# Nanobody substitutions at the surface of a plant cyclin

Target, a cyclin from Magnoliopsida (possibly a single domain): MEYLALDSDSDFLMESYSSLDLNGLGKGFSECPRVLSVLSSVLEGTVLKNAIALDVTKKQKRLTIFDGLRPPSLCIRQYLERIFEYSSCSPSCFILAYIYMDRFIHQQPEVPLTSLNVHRLLITSVMVAAKFIDDAFFDNAYYAKVGGVSTTEINRLELELLFTLDFRLQVSIVAFQTCCAHLEKEAGGYQIERPPVKLCKLRGVAARKKEDPNDHALVRINRCNAV

Starting nanobody (VHH): EVQLVESGGGLVQPGGSLRLSCAASGFDDFGAIFIGWVRRAPGKGEELVARILPLKSATSYADSVKGRFTISADISKNTAYLQMNSLRVEDTAVYYCAKFDIIPNSLPFEIEYWGQGTLVTVSS

Structure prediction before any mutation:
Amino acid sequence: MEYLALDSDSDFLMESYSSLDLNGLGKGFSECPRVLSVLSSVLEGTVLKNAIALDVTKKQKRLTIFDGLRPPSLCIRQYLERIFEYSSCSPSCFILAYIYMDRFIHQQPEVPLTSLNVHRLLITSVMVAAKFIDDAFFDNAYYAKVGGVSTTEINRLELELLFTLDFRLQVSIVAFQTCCAHLEKEAGGYQIERPPVKLCKLRGVAARKKEDPNDHALVRINRCNAV
Amino acid sequence: EVQLVESGGGLVQPGGSLRLSCAASGFDDFGAIFIGWVRRAPGKGEELVARILPLKSATSYADSVKGRFTISADISKNTAYLQMNSLRVEDTAVYYCAKFDIIPNSLPFEIEYWGQGTLVTVSS
Repeated sequence: MEYLALDSDSDFLMESYSSLDLNGLGKGFSECPRVLSVLSSVLEGTVLKNAIALDVTKKQKRLTIFDGLRPPSLCIRQYLERIFEYSSCSPSCFILAYIYMDRFIHQQPEVPLTSLNVHRLLITSVMVAAKFIDDAFFDNAYYAKVGGVSTTEINRLELELLFTLDFRLQVSIVAFQTCCAHLEKEAGGYQIERPPVKLCKLRGVAARKKEDPNDHALVRINRCNAV
Repeated sequence: EVQLVESGGGLVQPGGSLRLSCAASGFDDFGAIFIGWVRRAPGKGEELVARILPLKSATSYADSVKGRFTISADISKNTAYLQMNSLRVEDTAVYYCAKFDIIPNSLPFEIEYWGQGTLVTVSS
């Protein structure tokens, strides 16, 4: 995955943000926010591209603790739906998770995103995002059950992700909005039919005063940055 | 030991209301369980009526009851509630409180624990 490089056209970015259903105003219990569909399409394309590249070059990739022995039975789309259905995390957690995964991959030489590691990266990144931005979240044992891994395993995955990210979980509003626009483009078509959505009203941006630094712990929640 | 104790059933006329309660015990974290109601009408199978994840107030309803029934939970009392409004004759059933399990590598929920059931009769 590549870092986003789009400019900060806030009107365009705000419309992209709205079209992904990031405000949590999605319909009923059987409907998932559109960000899951967009994200699964982008990740599936990335995994396929990497599999082809590895096959053509015959290169061995470097394994991480995120790599399993075989691809899980659920496809990426089904896995994202499972995470959303069982965790009820904010839809913006999926954007943050994508950003964290992208940062993880870029900090790891010779570690492409593959069918062997994408699921464990997803559940770990969504868990970390939820602990960072959601009002309420679950313990690691709960997310382990959601992700189909042991509690011991998700504890190890969490630490590996956090140390690789140097505990830098903060994502600027511009970076978040740029990521949303990038995902819409990669999914094969942006629609500008939805009205703009105010990004910071959910948690009162002006009321957030973070004077002390986060102490690498995930209990400190900065709710108004990107969502 | 896990227990789910329903109450609040009874006889009501069409268009009336009832409120079911499910007192849950034996769970370490009531906020982190999926709890709800399944009903069994005479001669029919089980139908999921409503389900909630209390910590998130995340709810799910059958299409047949959407807009008429409301599920809620009080974490401090380890209790879930089903407010049933605009009741119809076809809502007549035994209503079971249920705790749902998260099935590995699957989207469907399985019911891990059942209550004893409470009868709701809707008739003129």

The site combined helices and loops of the cyclin. In the starting model, the binder's CDR3 lay against the helical target residues Arg82, Glu85, Tyr86, Tyr142 and Lys145. CDR2 met the target loop carrying Asp134, Ala136 and Phe138, while CDR1 touched aromatic rings in both regions. Residues are numbered sequentially along each chain, without an antibody numbering scheme.

All structures and binding outcomes here came from computation, and none was measured. Each variant was compared with the reference, meaning the best design up to that point, beginning with the starting nanobody.

## 1. p.Ile102Met

Methionine replaced binder Ile102, a CDR3 residue that rested against target Tyr86, Tyr142 and Lys145. Predicted affinity increased, and the variant became the reference. In a shifted pose, Met102 kept those partners and also reached target Val146. Its longer, unbranched side chain probably fitted this largely nonpolar patch more fully.

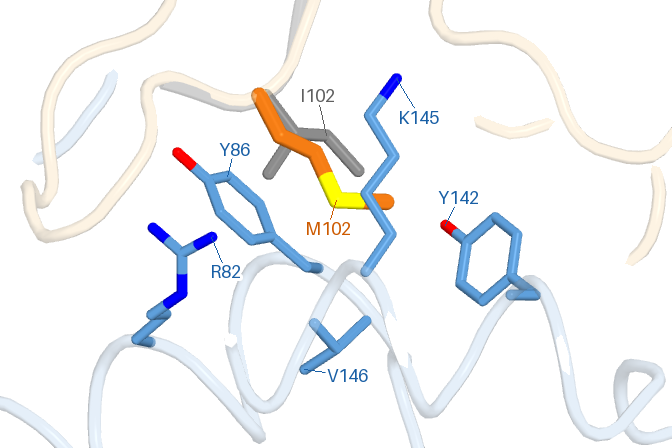
The p.Ile102Met substitution, with the old side chain in gray, the new one in orange, and target Arg82, Tyr86, Tyr142, Lys145 and Val146 in blue. Only one of the repeated predictions is pictured each time, with dashes for its possible hydrogen bonds; the text goes by what most predictions agree on, which may be fewer bonds.

## 2. p.Leu55Asp

In CDR2, binder Leu55 lay on target Ala136 and Phe138 and was changed to aspartate. The calculation strongly disfavored this variant, so leucine stayed. No reliable pose emerged. A short, charged side chain was probably a poor cover for a methyl group and an aromatic ring.

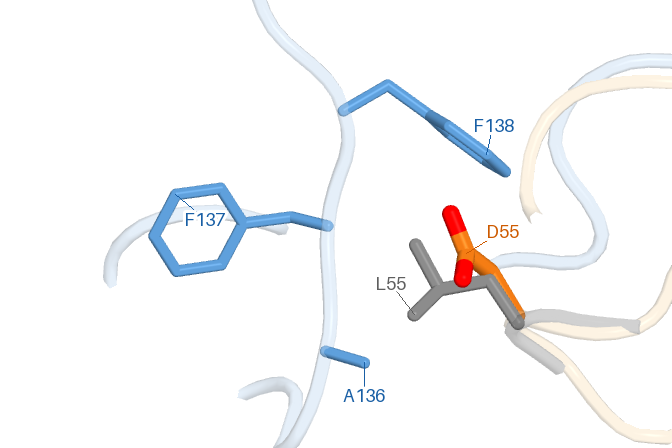
Binder p.Leu55Asp beside target Ala136, Phe137 and Phe138.

## 3. p.Ile103Pro

Proline was placed at binder position 103, where the isoleucine backbone hydrogen-bonded to target Arg82 and Tyr86. Predicted affinity was essentially unchanged, and the reference was retained. Pro103 kept the bond to Arg82, but the pose moved and both it and binder Pro108 lacked the earlier backbone bonds to Tyr86. Neither those bonds nor the isoleucine side chain appeared essential in this setting.

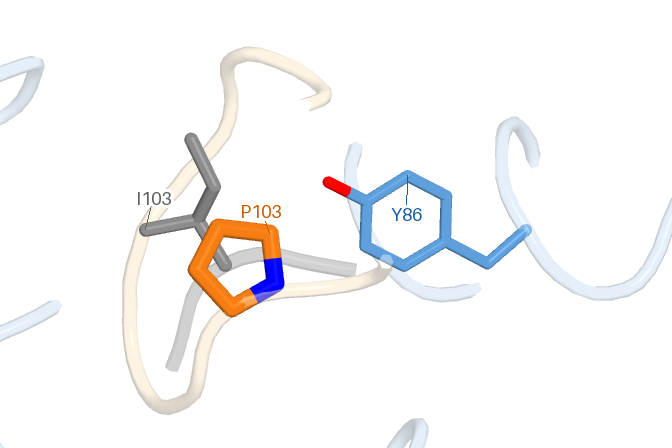
Binder p.Ile103Pro shown with target Tyr86.

## 4. p.Arg51Ala

Binder Arg51 in CDR2, which only grazed target Leu25, Gly26 and Glu85 in the reference, was shortened to alanine. The variant was predicted to bind far worse and was set aside. It could not be placed on the cyclin with confidence. The light contacts did not explain so large an effect, although Arg51 had formed a salt bridge with Glu85 in the starting model, suggesting that its charge mattered.

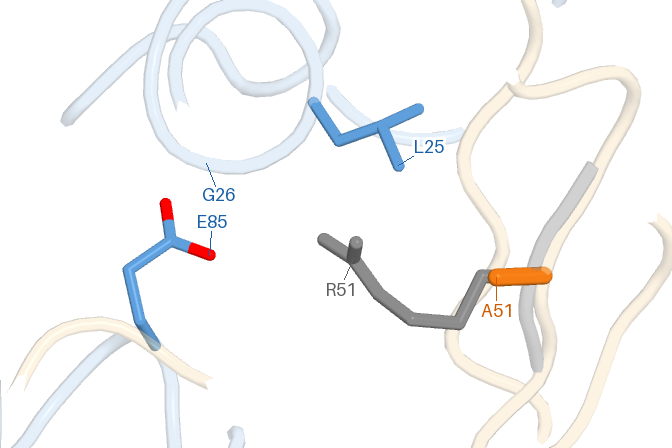
The p.Arg51Ala substitution with target Leu25, Gly26 and Glu85.

## 5. p.Phe34Asp

Aspartate took the place of binder Phe34, a CDR1 residue in contact with target Tyr86. This was expected to hurt binding severely, and phenylalanine was kept. The modelled complex had no dependable arrangement. Losing an aromatic partner for the tyrosine, together with the cost of partly burying a charge, was a plausible cause.

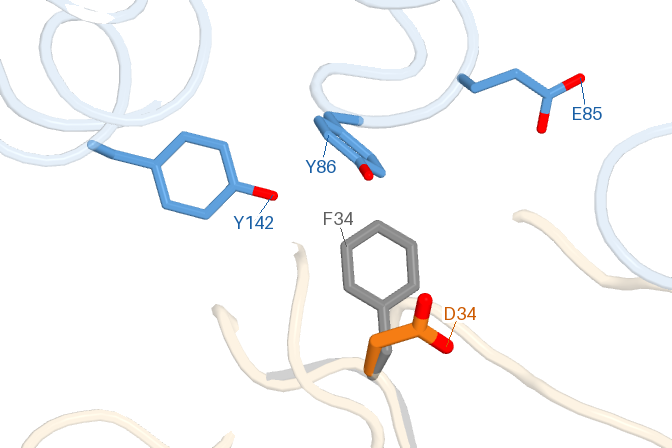
Target Glu85, Tyr86 and Tyr142 around binder p.Phe34Asp.

## 6. p.Ser106Tyr

Binder Ser106, whose backbone hydrogen-bonded to target Arg82, was exchanged for tyrosine. Predicted affinity decreased sharply, leaving the reference as it was. The pose was too uncertain to assign new contacts. Because the original bond came from the main chain, the large ring may have acted indirectly, crowding CDR3 out of the shape that presented it.

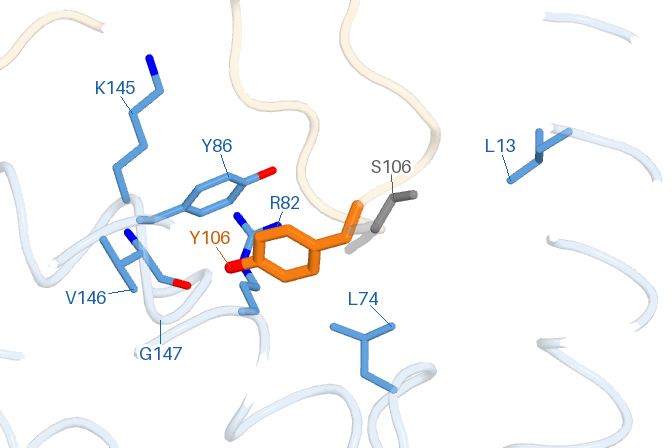
Binder p.Ser106Tyr with target residues including Arg82, Tyr86, Lys145 and Val146.

## 7. p.Phe109Tyr

This substitution added a hydroxyl to binder Phe109, a CDR3 ring that leaned on target Tyr86. It was heavily disfavored by the calculation and was not carried forward. The binder shifted, and Tyr109 made only glancing contact with Tyr86. The hydroxyl may have found neither room nor a polar partner, displacing the ring.

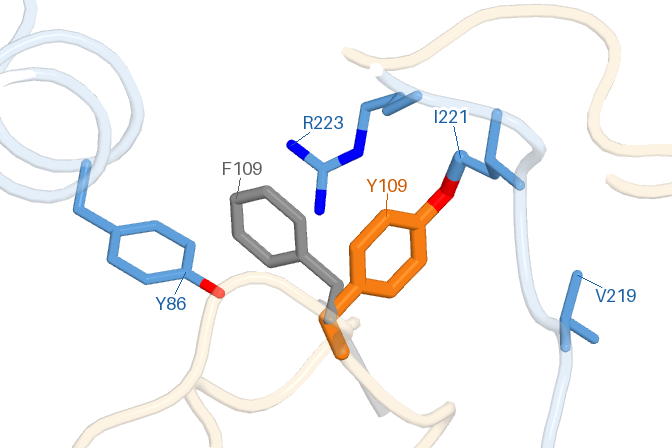
The p.Phe109Tyr substitution with target Tyr86, Val219, Ile221 and Arg223.

## 8. p.Ser106Arg

Arginine was tried at binder Ser106, the CDR3 residue with a main-chain hydrogen bond to target Arg82. The variant was predicted to bind much worse, so serine remained. No trustworthy pose was obtained. Repulsion from Arg82 could have contributed, but the similar result with neutral tyrosine pointed to bulk as the shared problem.

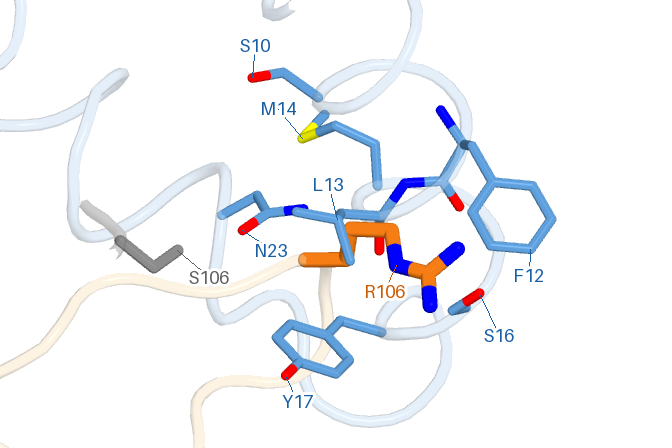
Binder p.Ser106Arg with target residues including Phe12, Leu13, Met14 and Tyr17.

## 9. p.Leu55Arg

Binder Leu55, lying against target Ala136 and Phe138, was changed to arginine. The calculation favored the substitution, which joined Met102 in the reference. With some movement of the pose, Arg55 preserved both contacts and added a hydrogen bond to the backbone of target Phe137. Its hydrocarbon stem apparently did the work of leucine, while its polar tip supplied a bond that a leucine side chain cannot make.

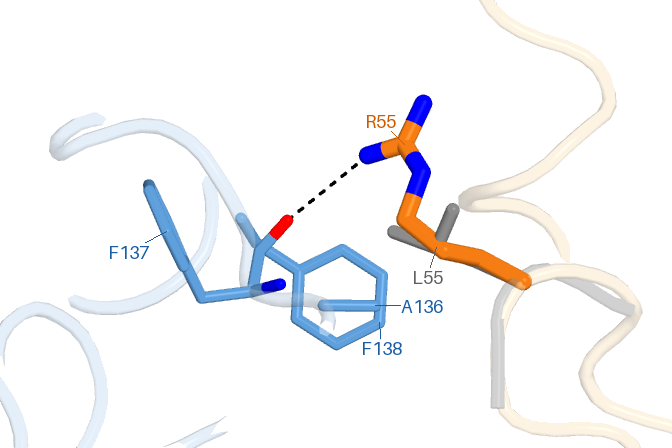
Target Ala136, Phe137 and Phe138 beside binder p.Leu55Arg.

## 10. p.Arg55Ile

Isoleucine replaced binder Arg55, which touched target Ala136 and Phe138 and bonded to the Phe137 backbone. A large decrease in predicted affinity followed, and arginine was retained. The variant had no convincing placement. Isoleucine could not supply the side-chain hydrogen bond, but leucine had held a pose without it, so branching close to the backbone may also have spoiled the fit.

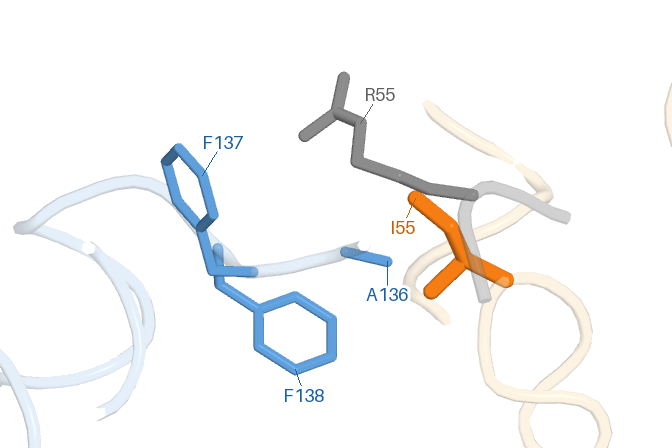
The p.Arg55Ile substitution next to target Ala136, Phe137 and Phe138.

## 11. p.Met102Trp

Binder Met102, seated among target Tyr86, Tyr142, Lys145 and Val146, was enlarged to tryptophan. The change was expected to hurt binding greatly and was dropped. Trp102 touched the same residues, but the pose shifted. Binder Arg55 lost its bond to the target Phe137 backbone, binder Asp101 its salt bridge with target Lys145, and binder Ile103 its backbone bond to target Arg82. The rigid indole probably fitted only by pushing other parts of the interface out of register.

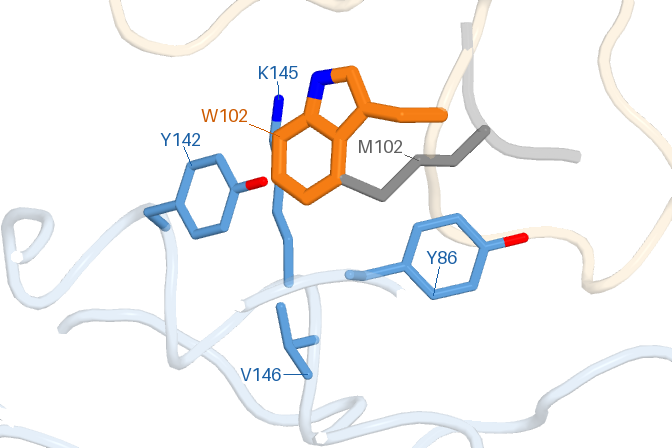
Binder p.Met102Trp among target Tyr86, Tyr142, Lys145 and Val146.

## 12. p.Arg55Ser

Serine was substituted for binder Arg55, the partner of target Ala136, Phe138 and the Phe137 backbone. Predicted affinity fell steeply, and the reference stood. The binder's position could not be modelled reliably. Although serine can donate a hydrogen bond, it was probably too short to reach the same backbone or cover the neighboring nonpolar surface.

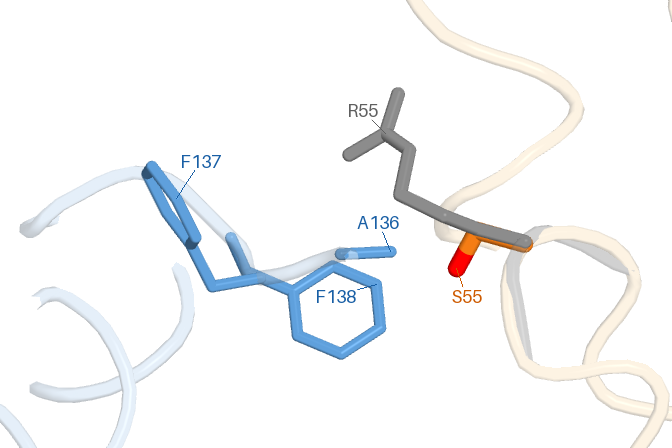
Binder p.Arg55Ser shown with target Ala136, Phe137 and Phe138.

## 13. p.Pro108Glu

In CDR3, binder Pro108 made a backbone hydrogen bond to target Tyr86 and was changed to glutamate. This variant was predicted to bind better and became the reference, with Met102 and Arg55 carried along. Glu108 made the same bond in a shifted pose, so its contacts did not explain the gain. Relief of proline's backbone constraint was one possibility, and longer-range attraction to the site's basic residues was another.

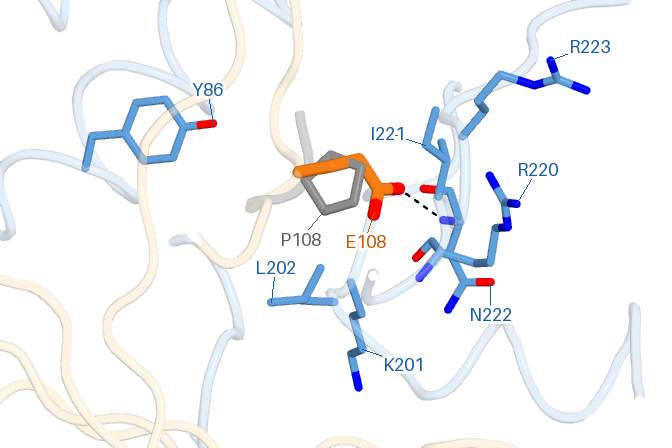
The p.Pro108Glu substitution with target residues including Tyr86, Lys201, Arg220 and Arg223.

## 14. p.Met102Lys

Lysine replaced binder Met102 at its contact with target Tyr86, Tyr142, Lys145 and Val146. The calculation disfavored it by a wide margin, and methionine stayed. The nanobody adopted a different pose, in which Lys102 formed a salt bridge with target Glu158 and touched Leu159. Lysine resembles methionine in shape, so its charge was the likely difficulty in a nonpolar patch bordered by Lys145.

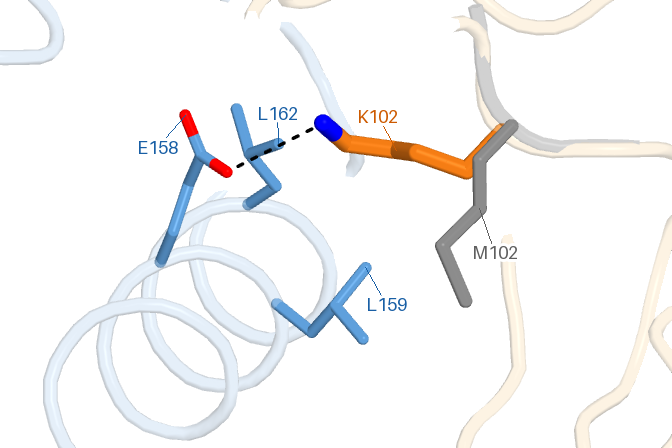
Binder p.Met102Lys with target Glu158, Leu159 and Leu162.

## 15. p.Asp101Lys

Binder Asp101 in CDR3 formed a salt bridge with target Lys145, and lysine reversed its charge. The variant was predicted to bind about as well as the reference, which was kept. Lys101 had no persistent contact with the cyclin. It may have turned toward solvent and avoided repulsion.

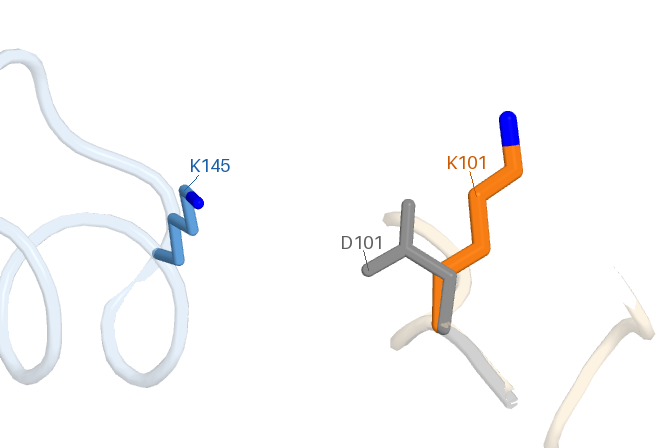
The p.Asp101Lys substitution and target Lys145.

## 16. p.Asp101Ser

The same binder aspartate, paired with target Lys145, was replaced by serine. This was expected neither to help nor to hurt appreciably, so Asp101 remained. Ser101 made no lasting target contact. Together with the lysine variant, this suggested that the salt bridge added little, as is common for ion pairs exposed to water.

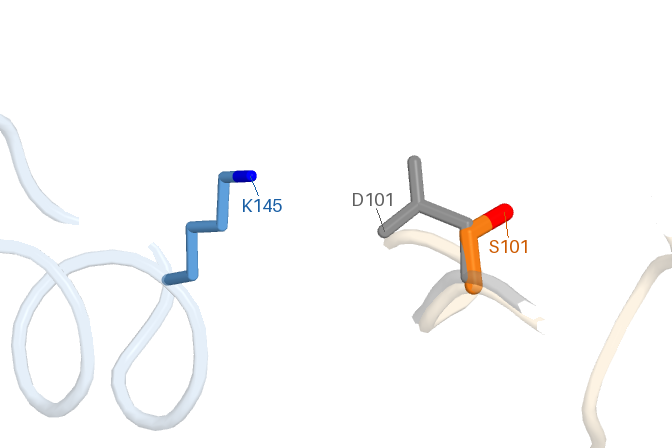
Target Lys145 with binder p.Asp101Ser.

## Final design

The best design overall was variant 13: EVQLVESGGGLVQPGGSLRLSCAASGFDDFGAIFIGWVRRAPGKGEELVARILPRKSATSYADSVKGRFTISADISKNTAYLQMNSLRVEDTAVYYCAKFDMIPNSLEFEIEYWGQGTLVTVSS

It carried p.Leu55Arg, p.Ile102Met and p.Pro108Glu. It was predicted to bind far better than the starting nanobody, and its interface was modelled with confidence. That model also showed binder framework residue Asp63 in a salt bridge with target Arg203, and binder Ile111 against target Val219. Neither contact was tested by substitution.

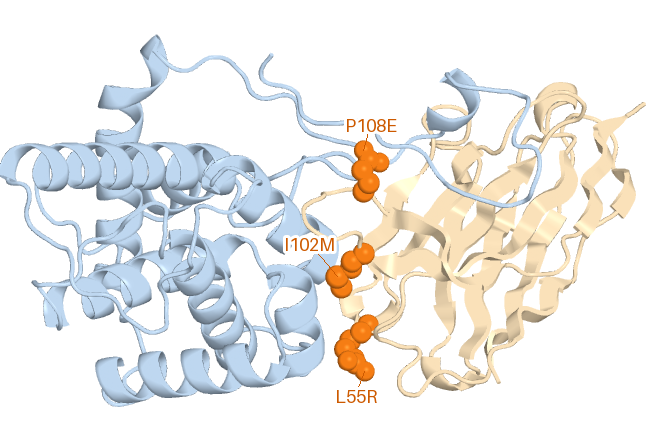
The whole final complex, with the cyclin in pale blue, the nanobody in pale orange and the side chains that differ from the start as orange spheres.

## What the predictions favored

On the target's helical patch, the predictions favored nonpolar side chains of closely matched size. Binder Phe34 and Phe109 both met target Tyr86, and aspartate at 34 or even an added hydroxyl at 109 was strongly disfavored. Binder position 102 did best with flexible, uncharged methionine, which extended to target Val146 where isoleucine did not. Tryptophan's bulk and lysine's charge were things to avoid there.

At the target loop around Phe138, binder position 55 appeared to need a long side chain that combined packing with hydrogen-bond donation. Arginine ranked above leucine, while aspartate, isoleucine and serine fared poorly. Elsewhere in CDR2, the calculation favored keeping Arg51 opposite target Glu85. Binder Ala32, Leu53 and Lys56 also touched Phe138, with Lys56 bridging to target Asp134, but these were never varied.

Along CDR3, where the binder's backbone bonded to target Arg82 and Tyr86, the predictions favored small serine over large residues at 106 and glutamate over proline at 108. Position 103 tolerated proline, and position 101 tolerated loss or reversal of its charge. Overall, the favored binder covered the cyclin's aromatic residues without crowding them and offered polar groups where the target had partners for them.